Nanobody design against a Methylomonas META domain-containing protein

The starting design was a 124-residue nanobody that sat with all three binding loops, CDR1 to CDR3, against a META domain-containing protein from unclassified Methylomonas. All structures and binding effects described here were computed, and none was measured.

Target sequence: MFKNFRLPRRCLLVLPLLWISACAVVDGDASVGREAQADAAIKDRVWQLSRFDADAGDESFTVGASDRYTLTLLADGSYRVKADCNRMQGAYRLESERRIALSLGAATLAECGPDSHYAQYLRQLSEVRQFEVIDKTGQLKLITDKGRLIFDPAEHEAP

Starting design: QVQLQESGGGLVQPGGSLRLSCAASGRTFSLVVGGWFRQAPGKGREFVASINWLVGITDYTDSVKGRFTISRDNAKNTMYLQMNNLKPEDTATYYCARGGPMRLSRGPEEYDHWGQGTQVTVSS

Predicted starting complex, target first:
Amino acid sequence: MFKNFRLPRRCLLVLPLLWISACAVVDGDASVGREAQADAAIKDRVWQLSRFDADAGDESFTVGASDRYTLTLLADGSYRVKADCNRMQGAYRLESERRIALSLGAATLAECGPDSHYAQYLRQLSEVRQFEVIDKTGQLKLITDKGRLIFDPAEHEAP
Amino acid sequence: QVQLQESGGGLVQPGGSLRLSCAASGRTFSLVVGGWFRQAPGKGREFVASINWLVGITDYTDSVKGRFTISRDNAKNTMYLQMNNLKPEDTATYYCARGGPMRLSRGPEEYDHWGQGTQVTVSS
Repeated sequence: MFKNFRLPRRCLLVLPLLWISACAVVDGDASVGREAQADAAIKDRVWQLSRFDADAGDESFTVGASDRYTLTLLADGSYRVKADCNRMQGAYRLESERRIALSLGAATLAECGPDSHYAQYLRQLSEVRQFEVIDKTGQLKLITDKGRLIFDPAEHEAP
Repeated sequence: QVQLQESGGGLVQPGGSLRLSCAASGRTFSLVVGGWFRQAPGKGREFVASINWLVGITDYTDSVKGRFTISRDNAKNTMYLQMNNLKPEDTATYYCARGGPMRLSRGPEEYDHWGQGTQVTVSS
């Protein structure tokens, strides 16, 4: 019936065995592993906001290297946000194709002063639709209805 | 647990106005994202309006734009729907709902708590 699978490595086919074709299984496993690895890359670390790049017709802002504006996506499906003098937390959901949805659990809404970006930051988080990790820089991009939030990874987990 | 209770429905002539209220008990932030839906007999629930009060964003279905206004009173933990220039086609049971995700959605499946409904009838 069959004989030699010495295909060069290309693989092959696996016939029946059981083998799903080790390559196919491996490919499937590799794909699942890459998705899990991408999800793991954004979880359980502090992301520090660097800037909001607005689409045309809206206003961009930069916050510099500061931990005043952060996002942490915990592995248990909860998130935590520092928005200057305010905090927000709740649940998040990751869906296919890099989609992300944030649901509100609790938030404070104190006035942080005229130079704060807290209101715009919270507004953009409330409209987030997708995420992307930029491989070249390690930054997290959250795509919103009005632009993109760009975060730098922090060196350690949030307190 | 959040509980939602609508009020303010009734019978009104075409061109008239009504103000619906949705009172929430429980955690105040549960009504930060809220919406109004309506259901006419024999039809599914149809999106009317929604609000994200944390950031001040609203959405309306096209047939009510300019006539209906959604709003919220933080002190009373109450959401409102002001309905002006009512038409017979607005006749329905109106439901308020609390949304899950902060990004507004017109899909009823994205709302996780619902009130009992209040009837609005627009008839000569």

Residues are numbered sequentially along each chain, not by an antibody scheme. In CDR3, binder Met102 lay among target Met88, Leu102, Leu104 and Ser126 and made a backbone hydrogen bond with target Leu102. Binder Arg103 bonded to the backbone of target Ser126 and formed a salt bridge with target Asp145. In CDR2, Val55 and Ile57 rested on a target helix and Leu54 met target Leu109, while Val32 in CDR1 touched target Leu104. Each mutant was made from, and compared with, the best design so far, called the working design.

Val55 to Ile with Arg103 to Lys made for a far worse predicted binder. Val55 had touched target Leu122, Arg123 and Ser126, and Arg103 had lain along target Glu127 and Arg129 while pairing with Asp145. The mutant could not be placed reliably. Both replacements were conservative, so exact shape may have mattered at one or both sites.

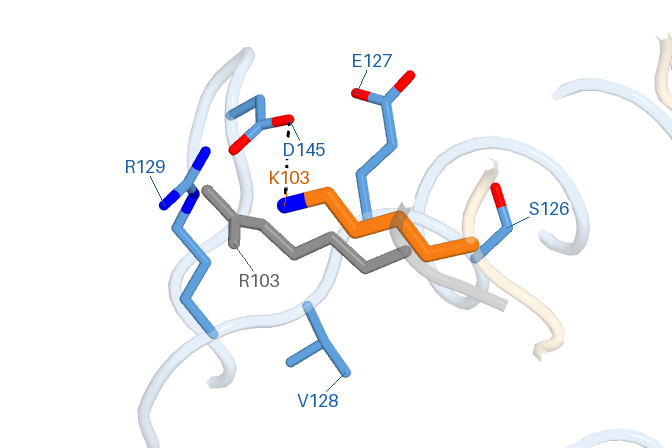
Binder Arg103 to Lys, with the old side chain gray, the new one orange, and target residues including Ser126, Arg129 and Asp145 blue. In every panel, a dashed line is a polar contact in that particular model; the text follows the consensus of the predictions, so the two can differ.

Adding Ile57 to Ser and Glu110 to Asp was expected to make binding much weaker. Ile57 had leaned on target Arg123 and Glu127, and Glu110 had formed a salt bridge with target Arg93. No dependable pose emerged, but serine offers less nonpolar surface and aspartate less reach, and either could have contributed.

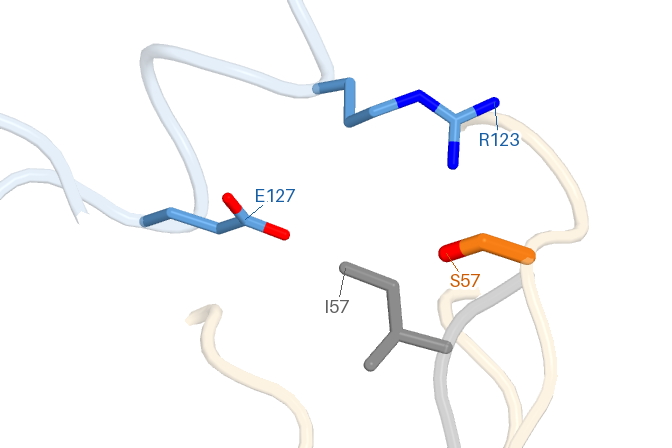
Binder Ile57 to Ser beside target Arg123 and Glu127.

After Val55 to Leu and Pro101 to Gly, modelled binding was far worse than that of the working design. Val55 had sat on the target helix and Pro101 against target Ala101, and the new contacts were uncertain. Leucine may have fitted the helix poorly, or glycine may have made CDR3 too flexible.

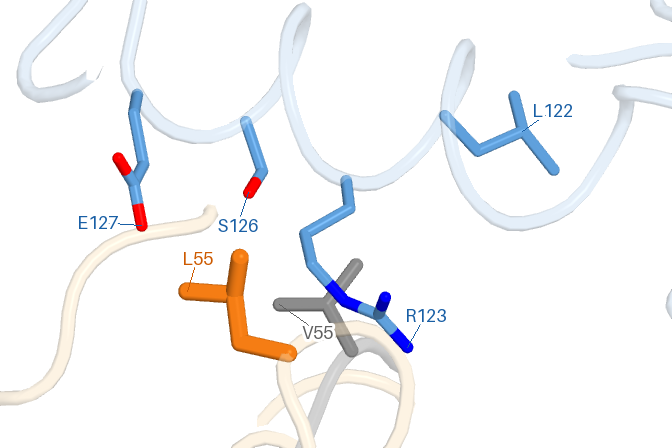
Binder Val55 to Leu beside target Leu122, Arg123, Ser126 and Glu127.

With Phe29 to Trp and Ile57 to Glu in place, the binder was predicted to fall far short of the working design. Phe29 had made no lasting target contact, and the mutant found no clear position. Glutamate put a negative charge where Ile57 had touched target Glu127, a plausible penalty despite the nearby target Arg123, though the tryptophan could also have contributed.

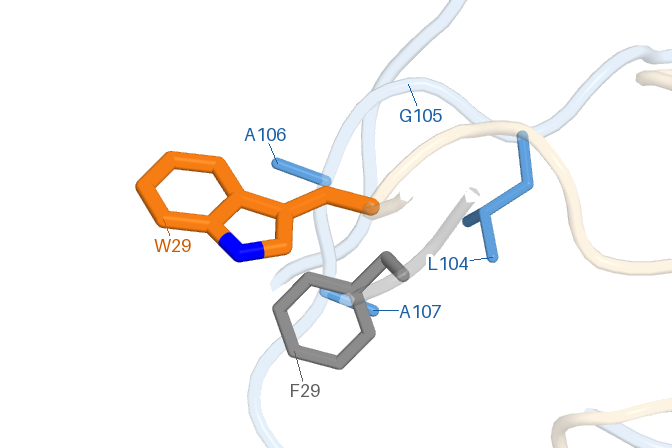
Binder Phe29 to Trp, overlaid on the earlier pose, near target Leu104 through Ala107.

Val33 to Ile, Pro101 to Leu and Met102 to Leu together made for a far better predicted binder. Ile33 reached target Leu104, whereas valine had made no steady contact. Binder Leu102 kept methionine's backbone bond and its contacts with target Met88, Leu102, Leu104 and Ser126. Leu101 only grazed target Ala101, where proline had rested, and the next two residues.

Elsewhere, binder Trp53 gained contact with target Leu109, and Gly100 traded its hydrogen bond to target Ser103 for a backbone pairing with Leu104. Binder Arg103 went from lying against target Glu127 to bonding with its backbone. A closer fit around the nonpolar strand residues may explain the gain, though no single replacement could be credited. All three were carried forward in the new working design.

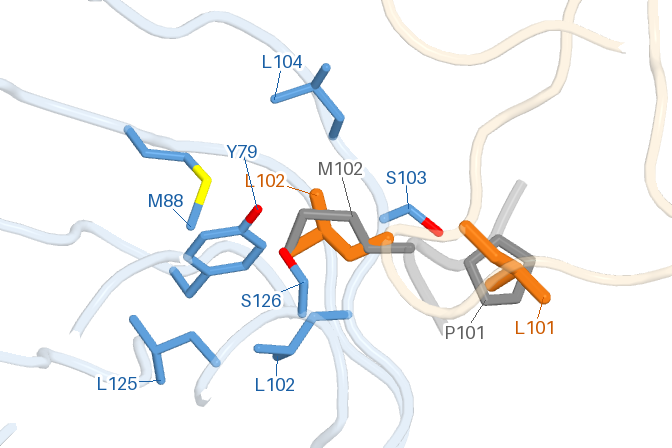
Binder Met102 to Leu and Pro101 to Leu near target Met88, Leu102, Leu104 and Ser126.

Introducing Val55 to Tyr and Leu101 to Gln was expected to weaken binding greatly. Tyr55 touched target Arg123 and Ser126 but lacked valine's contact with Leu122 and backbone hydrogen bond to Arg123. Gln101, like leucine, only brushed the target. Binder Trp53 and Leu54 lost their hold on target Leu109, and Leu54 also on Ala107, suggesting that the large ring displaced CDR2. A salt bridge gained between binder Glu110 and target Arg93 did not compensate.

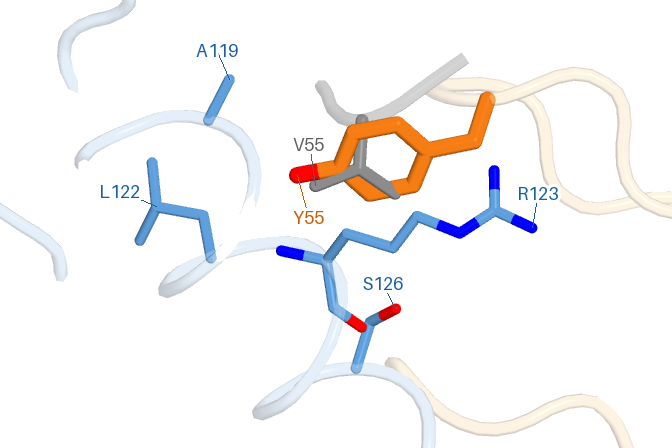
Binder Val55 to Tyr beside target Ala119, Leu122, Arg123 and Ser126.

Computed binding after Ile33 to Met and Ile57 to Val was far poorer than that of the working design. Met33 lost isoleucine's contact with target Leu104, and binder Leu102 lost touch with that residue too. The shorter Val57 scarcely reached target Arg123 and Glu127. Packing had thinned at both strand and helix, which probably accounted for the drop.

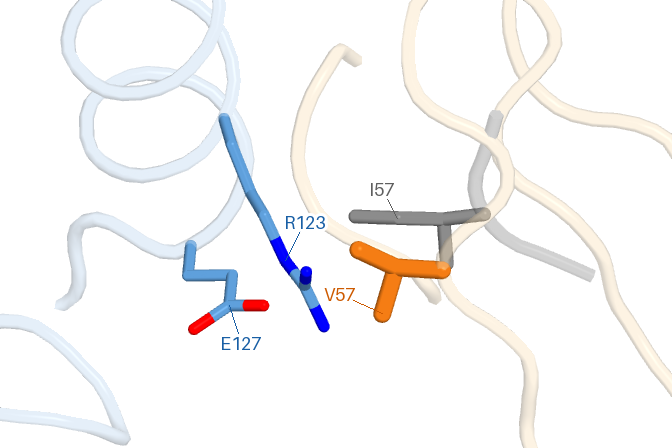
Binder Ile57 to Val beside target Arg123 and Glu127.

Carrying Leu54 to Pro and Leu102 to Ile, the binder was predicted to trail the working design by a wide margin. Leu54 had covered target Ala107 and Leu109, and binder Leu102 had occupied the patch around target Met88. The mutant's placement was unresolved. Proline may have bent CDR2, or isoleucine, which branches nearer the backbone, may have suited the patch poorly.

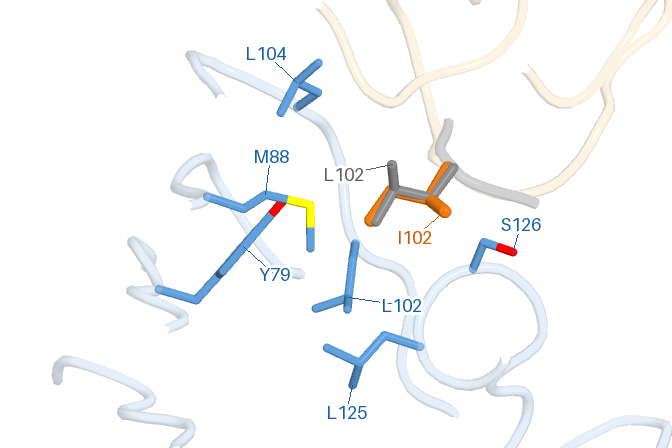
Binder Leu102 to Ile near target Tyr79, Met88, Leu102 and Leu104.

Leu54 to Val, Gly100 to Trp and Arg103 to Asn gave a much worse modelled binder. Gly100 had paired with the backbone of target Leu104, but without a trustworthy pose the effect of tryptophan was unknown. Neutral asparagine could not keep the salt bridge to target Asp145, and valine had less reach toward target Leu109, so either might have been responsible.

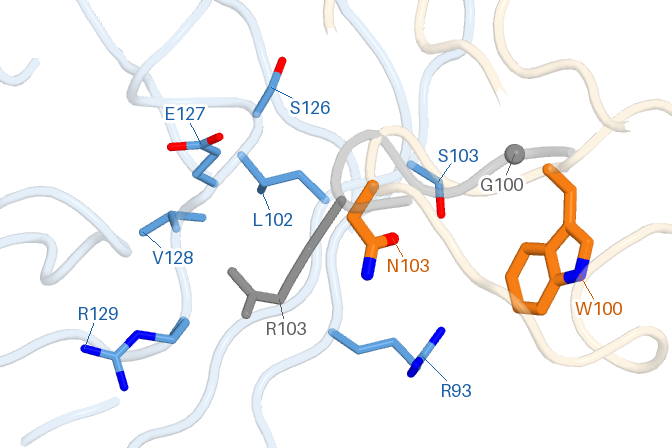
Binder Arg103 to Asn and Gly100 to Trp, overlaid on the earlier pose, near target Arg93, Ser103, Ser126 and Arg129.

Adding Phe29 to Tyr, Leu54 to Gln and Leu102 to Asp was predicted to make binding far weaker. Both leucines had met nonpolar target side chains, while Phe29 had no regular partner. The new contacts could not be established, but burying a charge beside target Met88 and Leu104 would probably be costly.

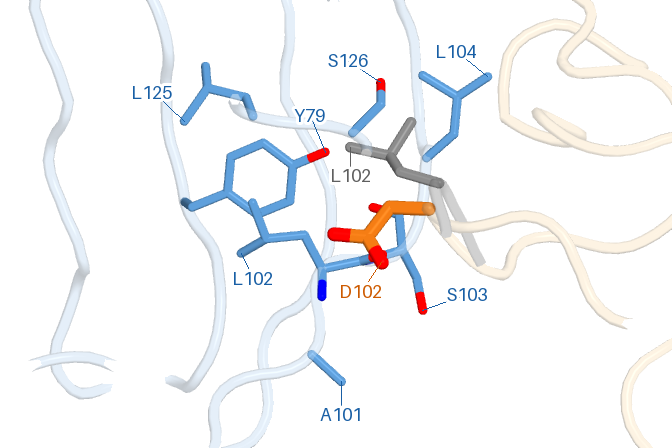
Binder Leu102 to Asp, overlaid on the earlier pose, near target Tyr79, Leu102, Leu104 and Ser126.

After Ile33 to Val and Val55 to Ile, predicted binding fell far below that of the working design. The first replacement restored a residue that had made no steady contact with target Leu104, and the second added bulk against target Leu122 and Arg123. No convincing pose resulted, suggesting that a single carbon mattered at one or both positions.

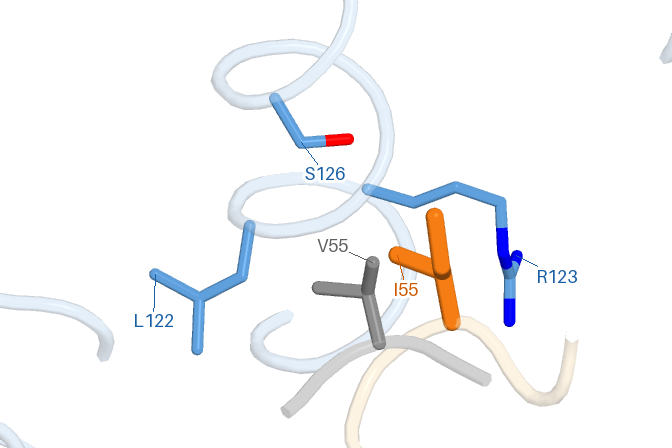
Binder Val55 to Ile beside target Leu122, Arg123 and Ser126.

With Val32 to Phe, Leu102 to Tyr and Arg103 to His, the binder was expected to underperform the working design badly. Binder Val32 and Leu102 had both touched target Leu104, and two rings may have crowded it. Histidine, shorter than arginine and mostly neutral, was unlikely to keep the bridge to target Asp145. There was no reliable pose to check either idea against.

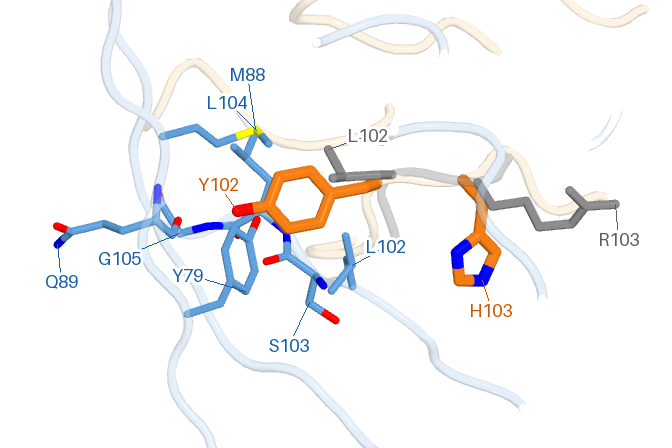
Binder Leu102 to Tyr and Arg103 to His, overlaid on the earlier pose, near target Tyr79, Met88, Leu102 and Leu104.

Leu54 to Tyr with Leu102 to Thr made for a worse predicted binder. Tyr54 lost leucine's contacts with target Ala107 and Leu109. Thr102 kept the backbone pairing and added hydrogen bonds to the backbone of target Leu102 and Ser126, but no longer reached Met88 or Leu104. The pose shifted, bringing binder Phe29 and Ser30 onto target Ala107 and Leu104, while Trp53, Val55 and Ile57 of the binder each gave up contact. The new bonds apparently did not repay the lost nonpolar packing.

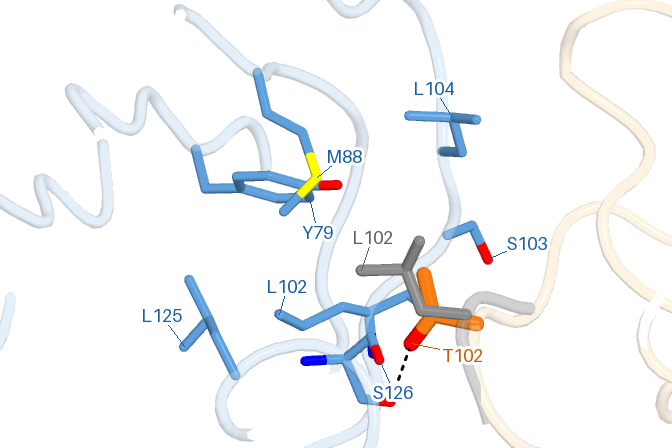
Binder Leu102 to Thr near target Met88, Leu102, Ser103, Leu104 and Ser126.

Introducing Leu101 to Tyr and Arg103 to Tyr was expected to loosen binding greatly. Leu101 had only skimmed the target, whereas Arg103 had engaged target Ser126, Glu127, Arg129 and Asp145. Loss of the arginine seemed the likelier cause, although the mutant's position was uncertain and the two effects could not be separated.

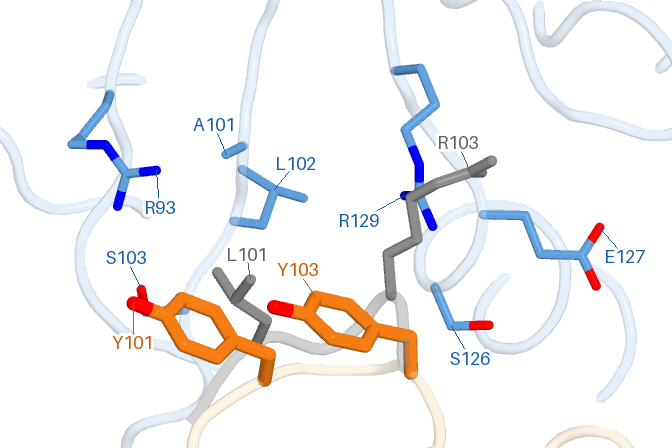
Binder Arg103 to Tyr and Leu101 to Tyr near target Arg93, Ala101, Ser126 and Arg129.

Modelled binding after Phe29 to Ala and Gly100 to Tyr was better than that of the working design. Tyr100 kept glycine's backbone bond with target Leu104, and binder position 29 made no steady target contact before or after. The contacts did not explain the gain or show which replacement produced it. Both were carried forward.

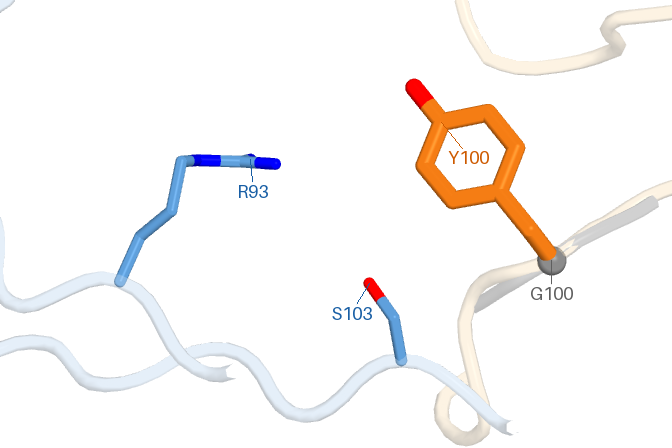
Binder Gly100 to Tyr beside target Arg93 and Ser103.

That mutant was the best design overall, with a confidently modelled interface and far better predicted binding than the start. It combined Phe29 to Ala, Val33 to Ile, Gly100 to Tyr, Pro101 to Leu and Met102 to Leu.

Final design: QVQLQESGGGLVQPGGSLRLSCAASGRTASLVIGGWFRQAPGKGREFVASINWLVGITDYTDSVKGRFTISRDNAKNTMYLQMNNLKPEDTATYYCARGYLLRLSRGPEEYDHWGQGTQVTVSS

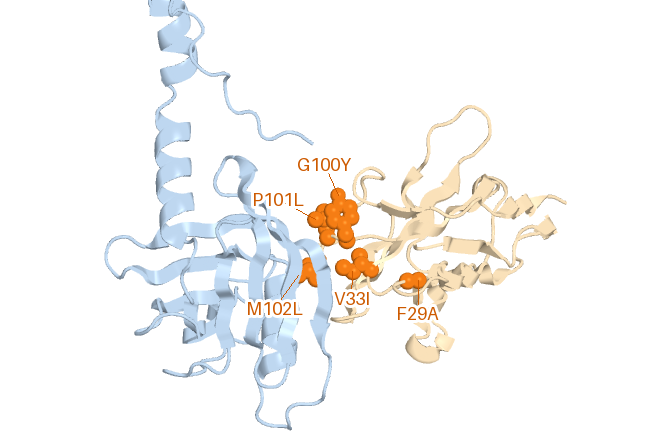
The final complex, with the target pale blue, the binder pale orange, and side chains that differ from the start as orange spheres.

The predictions favored a binder that covered the target's nonpolar strand residues with medium-sized aliphatic side chains: Leu102 against target Met88, Leu102 and Leu104, and Val32 and Ile33 against target Leu104. Backbone hydrogen bonds from binder positions 100, 102 and 103 lined up CDR3, and Arg103 supplied a long, positive partner for target Asp145. In CDR2, the favored arrangement had Trp53 and Leu54 on target Leu109, with compact Val55 and the longer Ile57 on the helix. Binder position 100 accepted tyrosine, position 29 needed no ring, and the best design did without the salt bridge to target Arg93.

The predictions disfavored mutants with larger side chains at binder position 55, smaller or polar ones at 57, valine or methionine in place of Ile33, or any tested substitute for Leu54 or Arg103. The same held for charged, polar, aromatic or beta-branched residues at binder position 102. Because every mutant carried several replacements, these preferences were inferred from combinations and remain untested one position at a time.